# Tuning a minibinder against a fungal Aim1-like protein

The surface this binder covers has two adjoining parts: the exposed edge of a beta sheet, and a helical face that mixes hydrophobic and positively charged side chains. It belongs to a fungal protein similar to Altered inheritance of mitochondria protein 1 (Aim1), and the sequence used may be a single domain.

Target: MLRLYRSFSTTVRRLNLAPPAELDAQELHVFKKLNAALEPTRLQVQDISGGCGSMYAIEIASSKFKGIPMVKQHRLVNEVIAEEIKTWHGVRLTTKAD

Starting binder: SNHQPLPFFGKNVQEVMNEFFDIMERWLEEGFKDKEKHKKEIKEKLGDKVSEEQLEQFKEFVDAQQ

Backbone model:
Amino acid sequence: MLRLYRSFSTTVRRLNLAPPAELDAQELHVFKKLNAALEPTRLQVQDISGGCGSMYAIEIASSKFKGIPMVKQHRLVNEVIAEEIKTWHGVRLTTKAD
Amino acid sequence: SNHQPLPFFGKNVQEVMNEFFDIMERWLEEGFKDKEKHKKEIKEKLGDKVSEEQLEQFKEFVDAQQ
């Protein structure tokens, strides 16, 4: 029993979301960063600049947002992708606690 | 408290986001008191960096806080 539990503790990990196949390279990069950092239950990343890579819409639901105000939820997202946002001309954030 | 998108647009999105969030976090630390003071600060610090539409969206966000 104990050894079985230790072998089984190769770790029940939280499942990461599978990225949609149609994401472009930058969308995929941003998706992977947010997925790893915030372990979301729902995540959508869209280039809304017609493929120019300069404006993004991000929708994210995570249990890490529970119990904190919306401004701090947005701050958490901003901190994960701060380097990427430096080159953007627009971002639309929607966060949900679940 | 969870479904309203908060858009940021313009030449320096990161600067606008950082300044807005800094103001909002200070207001949160004060227990969301003095709403009009913080709306005035938003206009003073961000009014020449964002469109009128963006500024109204920020003020609406502030008004939605309890």
């Amino acid at each position: 029993m104990l050894r079985l539990y230790r072998s089984f503790s190769t770790t029940v990990r939280r499942l990461n979301l599978a990225p949609p196949a149609e994401l472009d390279a930058q969308e995929l990069h941003v998706f992977k960063k947010l997925n790893a950092a915030l372990e979301p239950t729902r995540l959508q990343v869209q280039d809304i600049s017609g493929g120019c890579g300069s404006m993004y819409a991000i929708e994210i639901a995570s249990s890490k947002f529970k119990g904190i105000p919306m401004v701090k939820q947005h701050r958490l997202v901003n901190e994960v992708i701060a380097e990427e946002i430096k080159t953007w001309h627009g971002v639309r954030l929607t966060t949900k606690a679940d | 408290s969870n479904h309203q998108p908060l858009p940021f647009f313009g030449k320096n999105v990161q600067e606008v986001m950082n300044e807005f969030f800094d103001i909002m976090e200070r207001w949160l630390e004060e227990g969301f008191k003095d709403k009009e003071k913080h709306k005035k600060e938003i206009k003073e610090k961000l009014g020449d960096k964002v469109s009128e539409e963006q500024l109204e969206q920020f003020k609406e966000f502030v008004d939605a806080q309890q």

The 66-residue binder lays a short strand alongside the target's Val91 and Leu93, while its first helix crosses the target's Val71, Arg75, Asn78 and Ile85. The structures and binding effects described here may be plausible, but all are predictions, not measurements. Every mutation is in the binder, and each design is compared with the reference, meaning the best design so far.

## P5E

The binder's loop residue Pro5 rests against target Arg92. What does glutamate do here?

Result: Predicted binding is about the same, and the reference stays. Glu5 forms a salt bridge with Arg92, but an exposed ion pair may only repay the cost of displacing water.

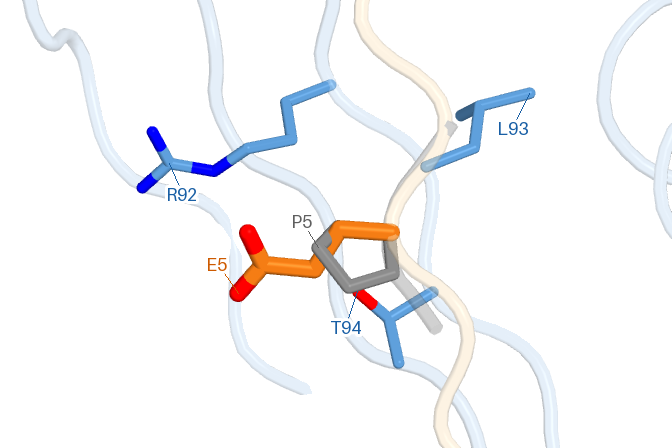
P5E near target Arg92, Leu93 and Thr94, with the old side chain gray, the new one orange and target residues blue. Only one of the repeated predictions is pictured each time, with dashes for its possible hydrogen bonds; a bond that most other predictions lack is treated as absent in the text.

## F9Y+M24R+E25D

Phe9, on the binder's strand, touches target Met55 and Gly90. In its first helix, Met24 meets target Val71 and Glu25 pairs with target Arg75. How do tyrosine, arginine and aspartate fare?

Result: This design is expected to be a much weaker binder, and no reliable complex emerges. Charge beside Val71 or a shorter reach toward Arg75 could be responsible, as could the added hydroxyl.

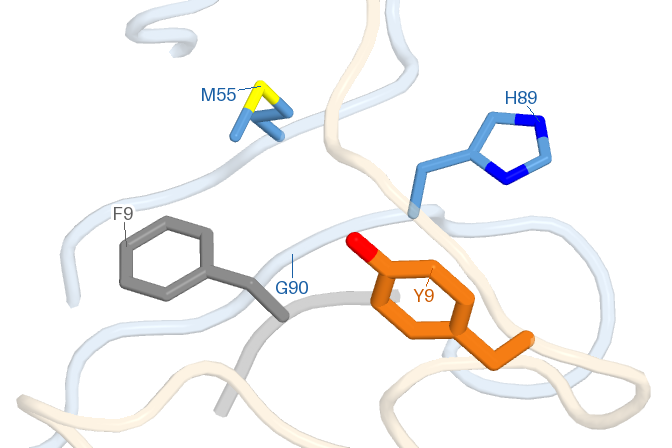
F9Y laid onto the reference pose, beside target Met55, His89 and Gly90.

## M17D+F21M+D22L

Along the binder's first helix, Met17 touches target Asn78, Ile85 and Val91, and Phe21 covers target Val71, His74 and Arg75. Binder Asp22 also pairs with that arginine. What if all three change?

Result: The combination is predicted to impair binding severely, leaving the binder's placement uncertain. It puts a charge into a hydrophobic patch and removes both a ring and a salt bridge, any of which might be costly.

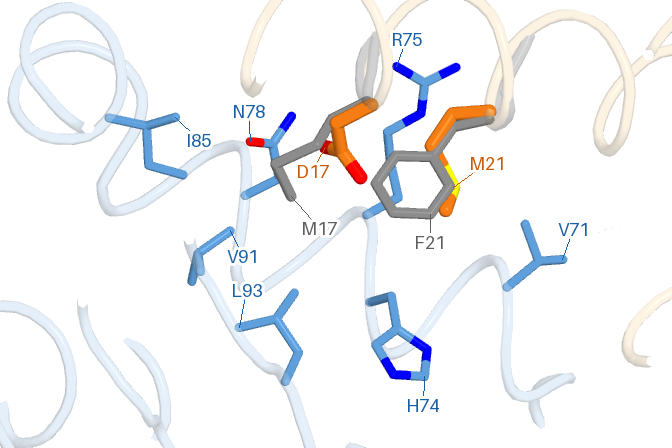
F21M and M17D laid onto the reference pose, near target His74, Arg75, Ile85 and Val91.

## N2Q

Near the binder's N terminus, Asn2 only grazes target Lys96. Does a longer amide matter?

Result: The prediction is essentially level, so Asn2 stays. Gln2 reaches target Met70, while binder Phe21 loses contact with target Val71, possibly an even trade.

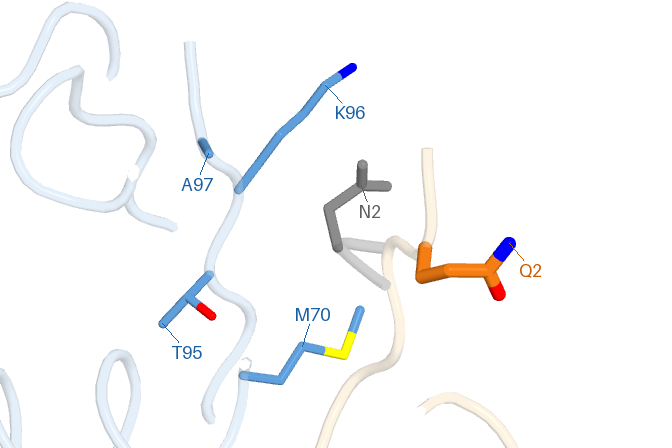
N2Q with target Met70, Thr95, Lys96 and Ala97.

## Q54N+F61W+Q65E

In the binder's third helix, Phe61 leans on target Met70, while Gln54 and Gln65 make no lasting contact. What comes of changing them together?

Result: The trio is predicted to boost binding and becomes the reference. Trp61 still meets Met70, Glu65 brushes it, and Asn54 stays clear of the target. The larger ring may cover the methionine better, though its contribution is not isolated.

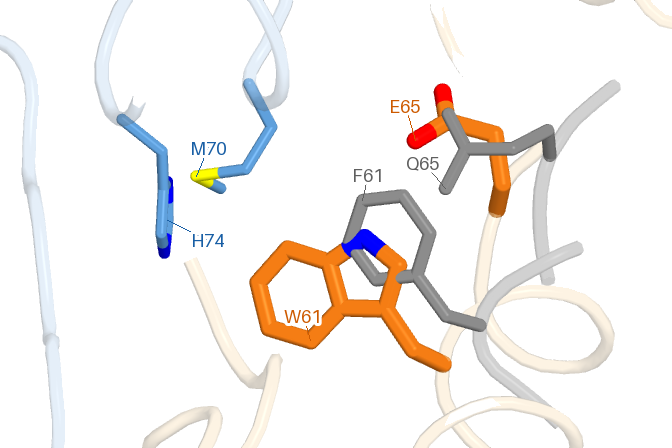
F61W and Q65E beside target Met70 and His74.

## F9H

The binder's Phe9 lies against target Met55 and Gly90. How does a histidine ring compare?

Result: It comes out far behind in the prediction, with no dependable binding pose. A smaller, more polar ring is probably a poorer partner for methionine and the bare backbone at glycine.

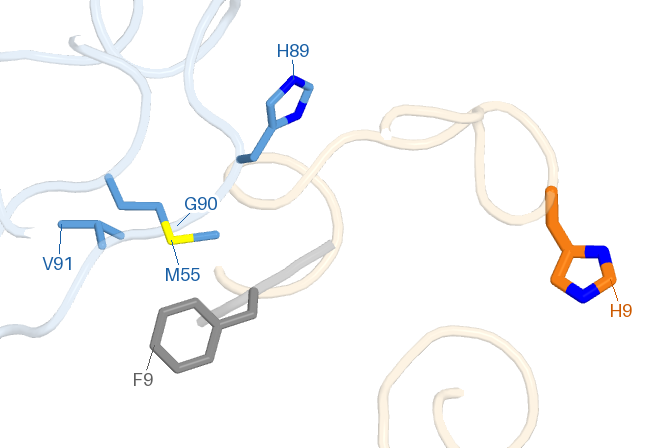
F9H laid onto the reference pose, with target Met55, His89, Gly90 and Val91.

## F9V+Q14G+D22N

Along with Phe9, this design replaces binder Gln14, which touches target Ile85 and hydrogen-bonds to the backbone of target Ala82, and binder Asp22, a partner of target Arg75. What follows?

Result: The mutations are predicted to diminish binding. Val9 and Gly14 hardly reach the target, Asn22 trades the salt bridge for a hydrogen bond, and binder Leu6 loses its backbone bond to target Leu93. Several losses probably add up.

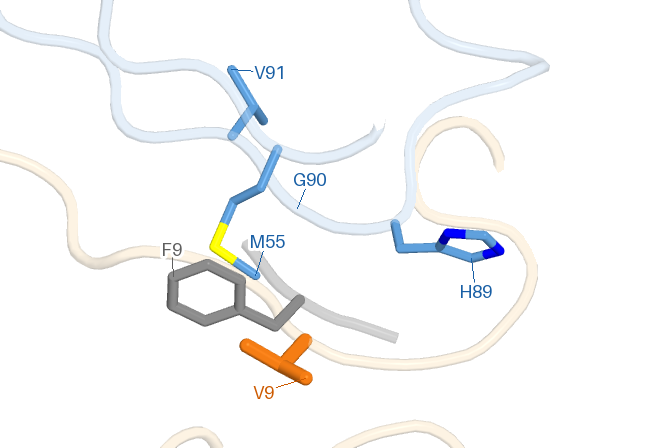
F9V with target Met55, His89, Gly90 and Val91.

## S1N+L6F+E25L

The binder's Ser1 has no regular partner, its Leu6 shares a backbone hydrogen bond with target Leu93, and its Glu25 contacts target Val71 and Arg75. What do asparagine, phenylalanine and leucine bring?

Result: A far weaker binder is expected, and its contacts cannot be read reliably. Crowding beside the paired strands or losing the salt bridge to Arg75 could explain it.

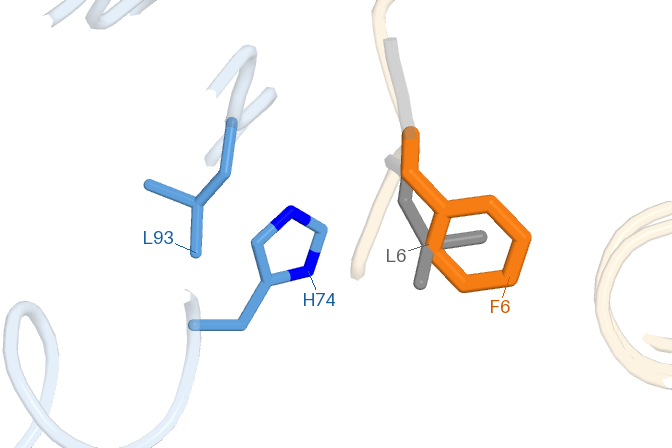
L6F near target His74 and Leu93.

## F8L

Binder Phe8 sits against target Val91 and hydrogen-bonds to it, backbone to backbone. What happens with leucine?

Result: This single mutation is predicted to diminish binding sharply, and the complex is no longer well defined. Leucine can make the same backbone bond, so the ring's size and shape probably matter.

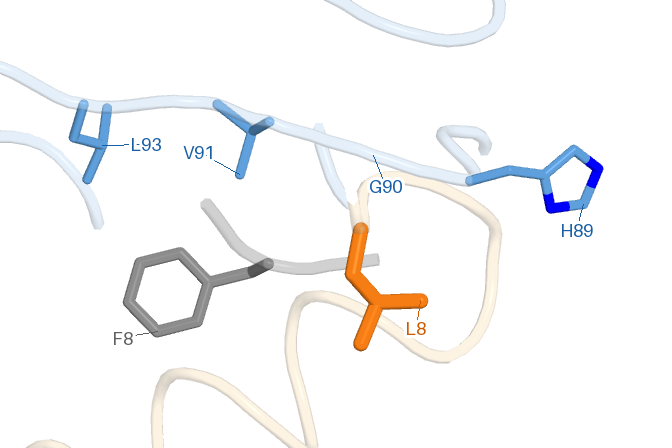
F8L laid onto the reference pose, with target His89, Gly90, Val91 and Leu93.

## R26K

Arg26, in the binder's first helix, makes no sustained contact with the target. Does lysine change anything?

Result: Predicted binding holds steady, and Arg26 is retained. Lysine keeps the charge and likewise stays off the target, which probably explains the tie.

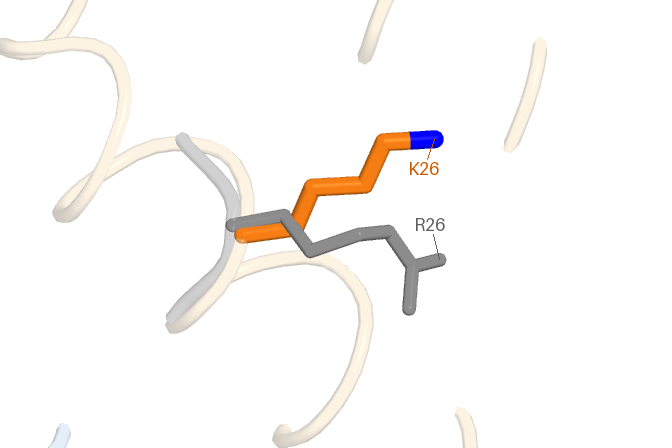
R26K, with no target residue close enough to draw.

## P5K+P7A+F21K

Binder Pro5 touches target Arg92, and binder Pro7 skims target Val91 and Arg92. The binder's Phe21 rests on target Val71, His74, Arg75 and Asn78. How do two lysines and an alanine perform?

Result: The design falls far behind in the prediction and has no trustworthy pose. Both lysines would sit near target arginines, so repulsion may compound the loss of the ring.

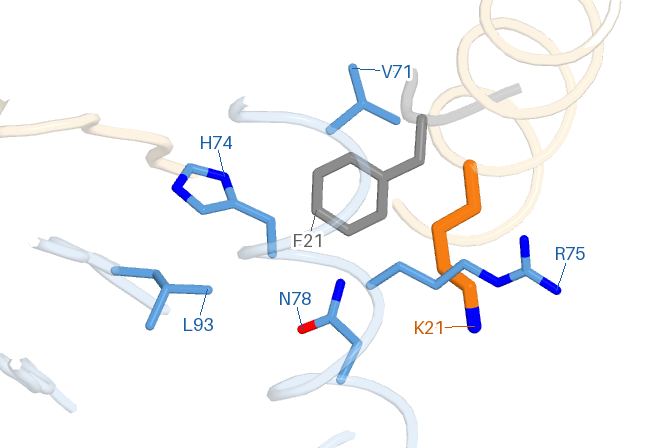
F21K among target Val71, His74, Arg75, Asn78 and Leu93.

## P7E

Pro7, in the binder's strand, has only glancing contact with target Val91 and Arg92. What about glutamate?

Result: P7E is predicted to improve binding and is carried forward. Glu7 lies along Arg92 and forms a salt bridge, while several contacts shift elsewhere. A bridge to the same arginine made no difference from position 5, so geometry, or removing a proline from the strand, may contribute.

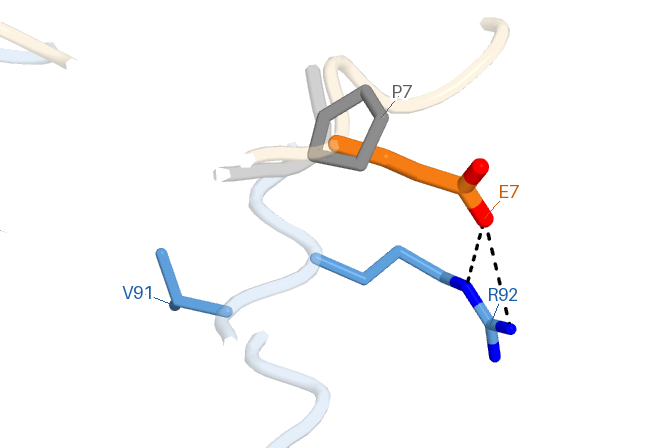
P7E beside target Val91 and Arg92.

## G10A

In the loop after the binder's strand, Gly10 makes a backbone hydrogen bond with target His89. What does adding a methyl group do?

Result: The design is expected to be a stronger binder and becomes the reference. Ala10 keeps the bond, binder Lys11 gains one to His89, and binder Val13 reaches target Trp88, although some contacts with target Asn78 and Ile85 disappear. Alanine may steady the loop by limiting its flexibility.

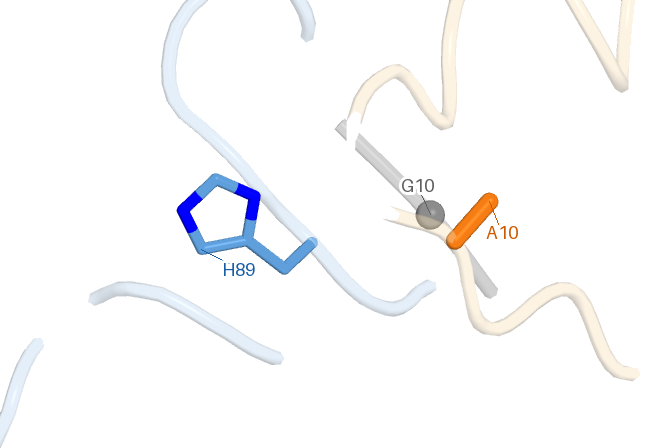
G10A next to target His89.

## F8Y+M17I+E25N

Binder Phe8 bonds to the backbone of target Val91, binder Met17 touches target Ile85 and Val91, and binder Glu25 meets target Val71 and Arg75. How do tyrosine, isoleucine and asparagine compare?

Result: Together they are predicted to impair binding greatly. Tyr8 adds a hydrogen bond to target His74, but Ile17 misses Val91 and Asn25 gives up the salt bridge to Arg75. Those losses may outweigh the new bond, or the hydroxyl may itself be costly to bury.

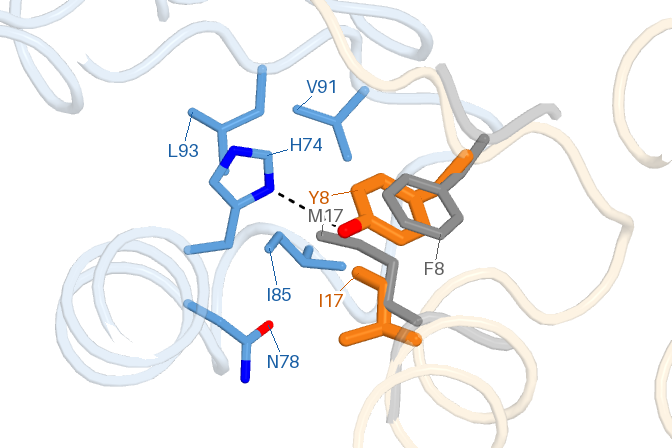
F8Y and M17I with target His74, Asn78, Ile85, Val91 and Leu93.

## V13I

Early in the binder's first helix, Val13 nestles against target Trp88, His89 and Val91. What does one more carbon do?

Result: The prediction is roughly a tie, so the reference stands. Ile13 also reaches target Ile85 and Gly90, but binder Gln14 loses its contact with Ile85, perhaps offsetting the gain.

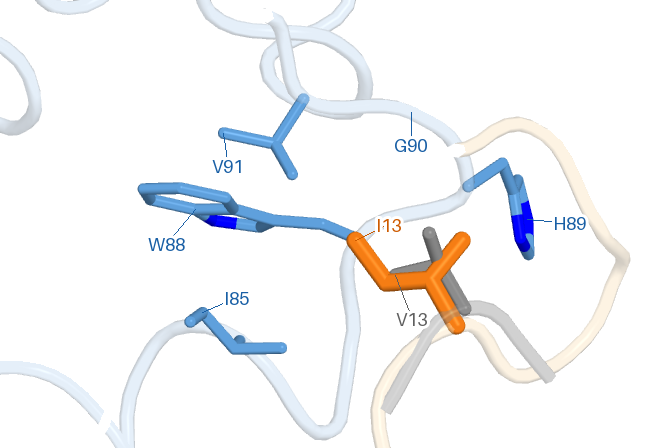
V13I among target Ile85, Trp88, His89, Gly90 and Val91.

## V13I+K40Q+F58L

The same Val13 mutation now joins changes at Lys40 and Phe58, in the binder's second and third helices, neither in regular contact with the target. How does the combination do?

Result: It comes out ahead in the prediction, and all three mutations are kept. Ile13 has the same partners as when tried alone, and binder Glu65 settles against target Met70. Gln40 and Leu58 remain off the interface, so contacts do not readily explain the gain; an effect on the binder's fold is possible.

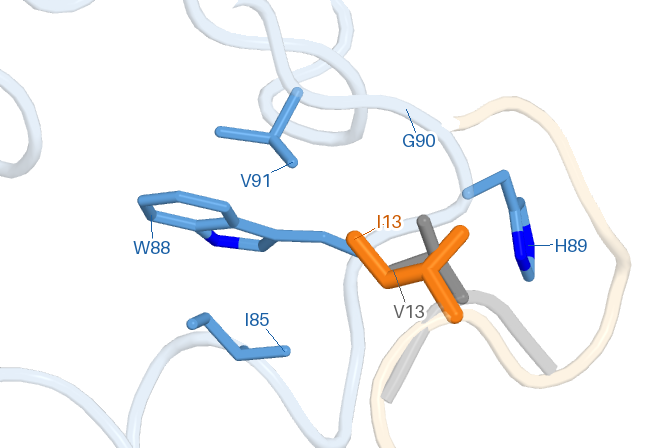
V13I in the combined design, with target Ile85, Trp88, His89, Gly90 and Val91.

## F9H+A10G+Q57E

Binder Phe9 covers target Met55 and Gly90, binder Ala10 bonds to target His89, and Gln57 in the binder's third helix has no stable partner. What do histidine, glycine and glutamate do here?

Result: A weaker binder is expected. His9 loses Met55, and binder Lys11 loses its bond to His89. Both fit the earlier designs at positions 9 and 10, although this time the histidine variant retains a defined pose.

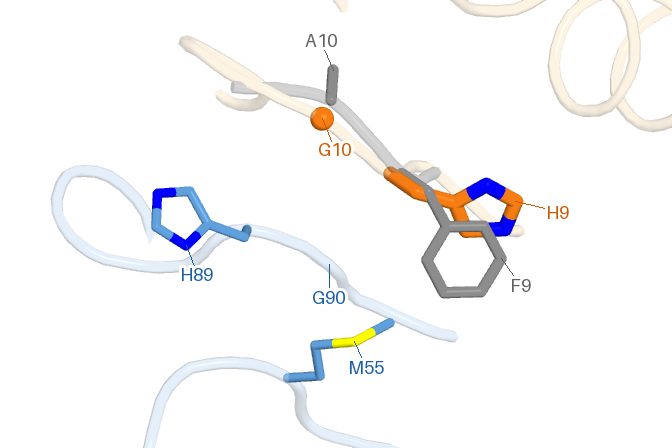
F9H and A10G near target Met55, His89 and Gly90.

## K11D

The binder's loop residue Lys11 hydrogen-bonds through its backbone to target His89. Does reversing its charge matter?

Result: Little change in binding is predicted, and lysine stays. Asp11 makes the same bond, which presumably does not depend on the side chain.

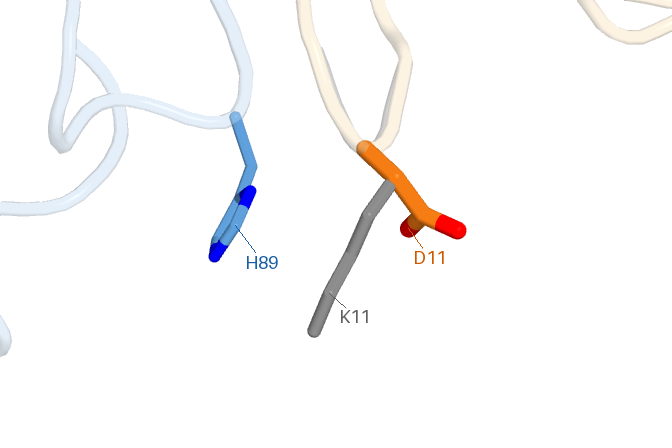
K11D beside target His89.

## K11M

What if binder Lys11, with its backbone bond to target His89, becomes an uncharged methionine?

Result: The design draws level in the prediction and is not adopted. Met11 preserves the bond, again suggesting that the backbone does the work here.

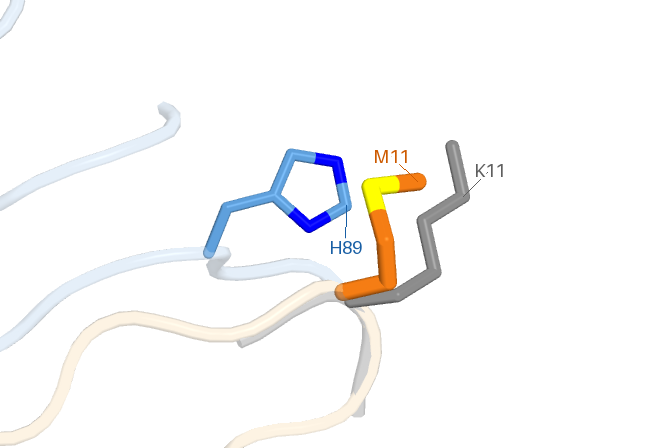
K11M beside target His89.

## The final design: P7E+G10A+V13I+K40Q+Q54N+F58L+F61W+Q65E

The best design is the reference established by V13I+K40Q+F58L. It is expected to be a much stronger binder than the starting design, and its interface is modelled with confidence.

Final binder: SNHQPLEFFAKNIQEVMNEFFDIMERWLEEGFKDKEKHKQEIKEKLGDKVSEENLEQLKEWVDAEQ

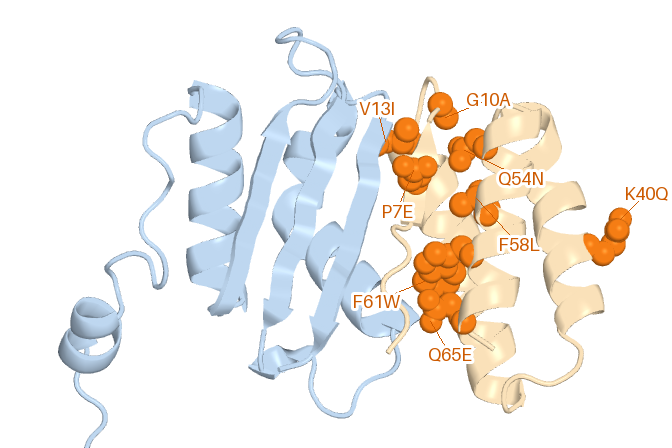
The final complex, with the target pale blue, the binder pale orange and side chains that differ from the start as orange spheres.

## What this target wants from a binder

Along the sheet edge, the predictions favor a binder strand that pairs with target Val91 and Leu93, with phenylalanines at binder positions 8 and 9 and glutamate at 7 facing target Arg92. In the binder's following loop, they prefer alanine to glycine at 10, while 11 accepts positive, negative or neutral side chains.

On the helical face, the favored design sets hydrophobic Ile13 and Met17 against target Ile85 and Val91, Phe21 against target His74, and Trp61 against target Met70. Its acidic Asp22 and Glu25 both engage target Arg75. These preferences are less certain individually, since they come mostly from combined mutations.

The predictions argue against smaller or more polar replacements for the strand's aromatic rings, charges at binder positions 17 and 21, and removing the acids around Arg75. An extra contact alone does not guarantee better predicted binding.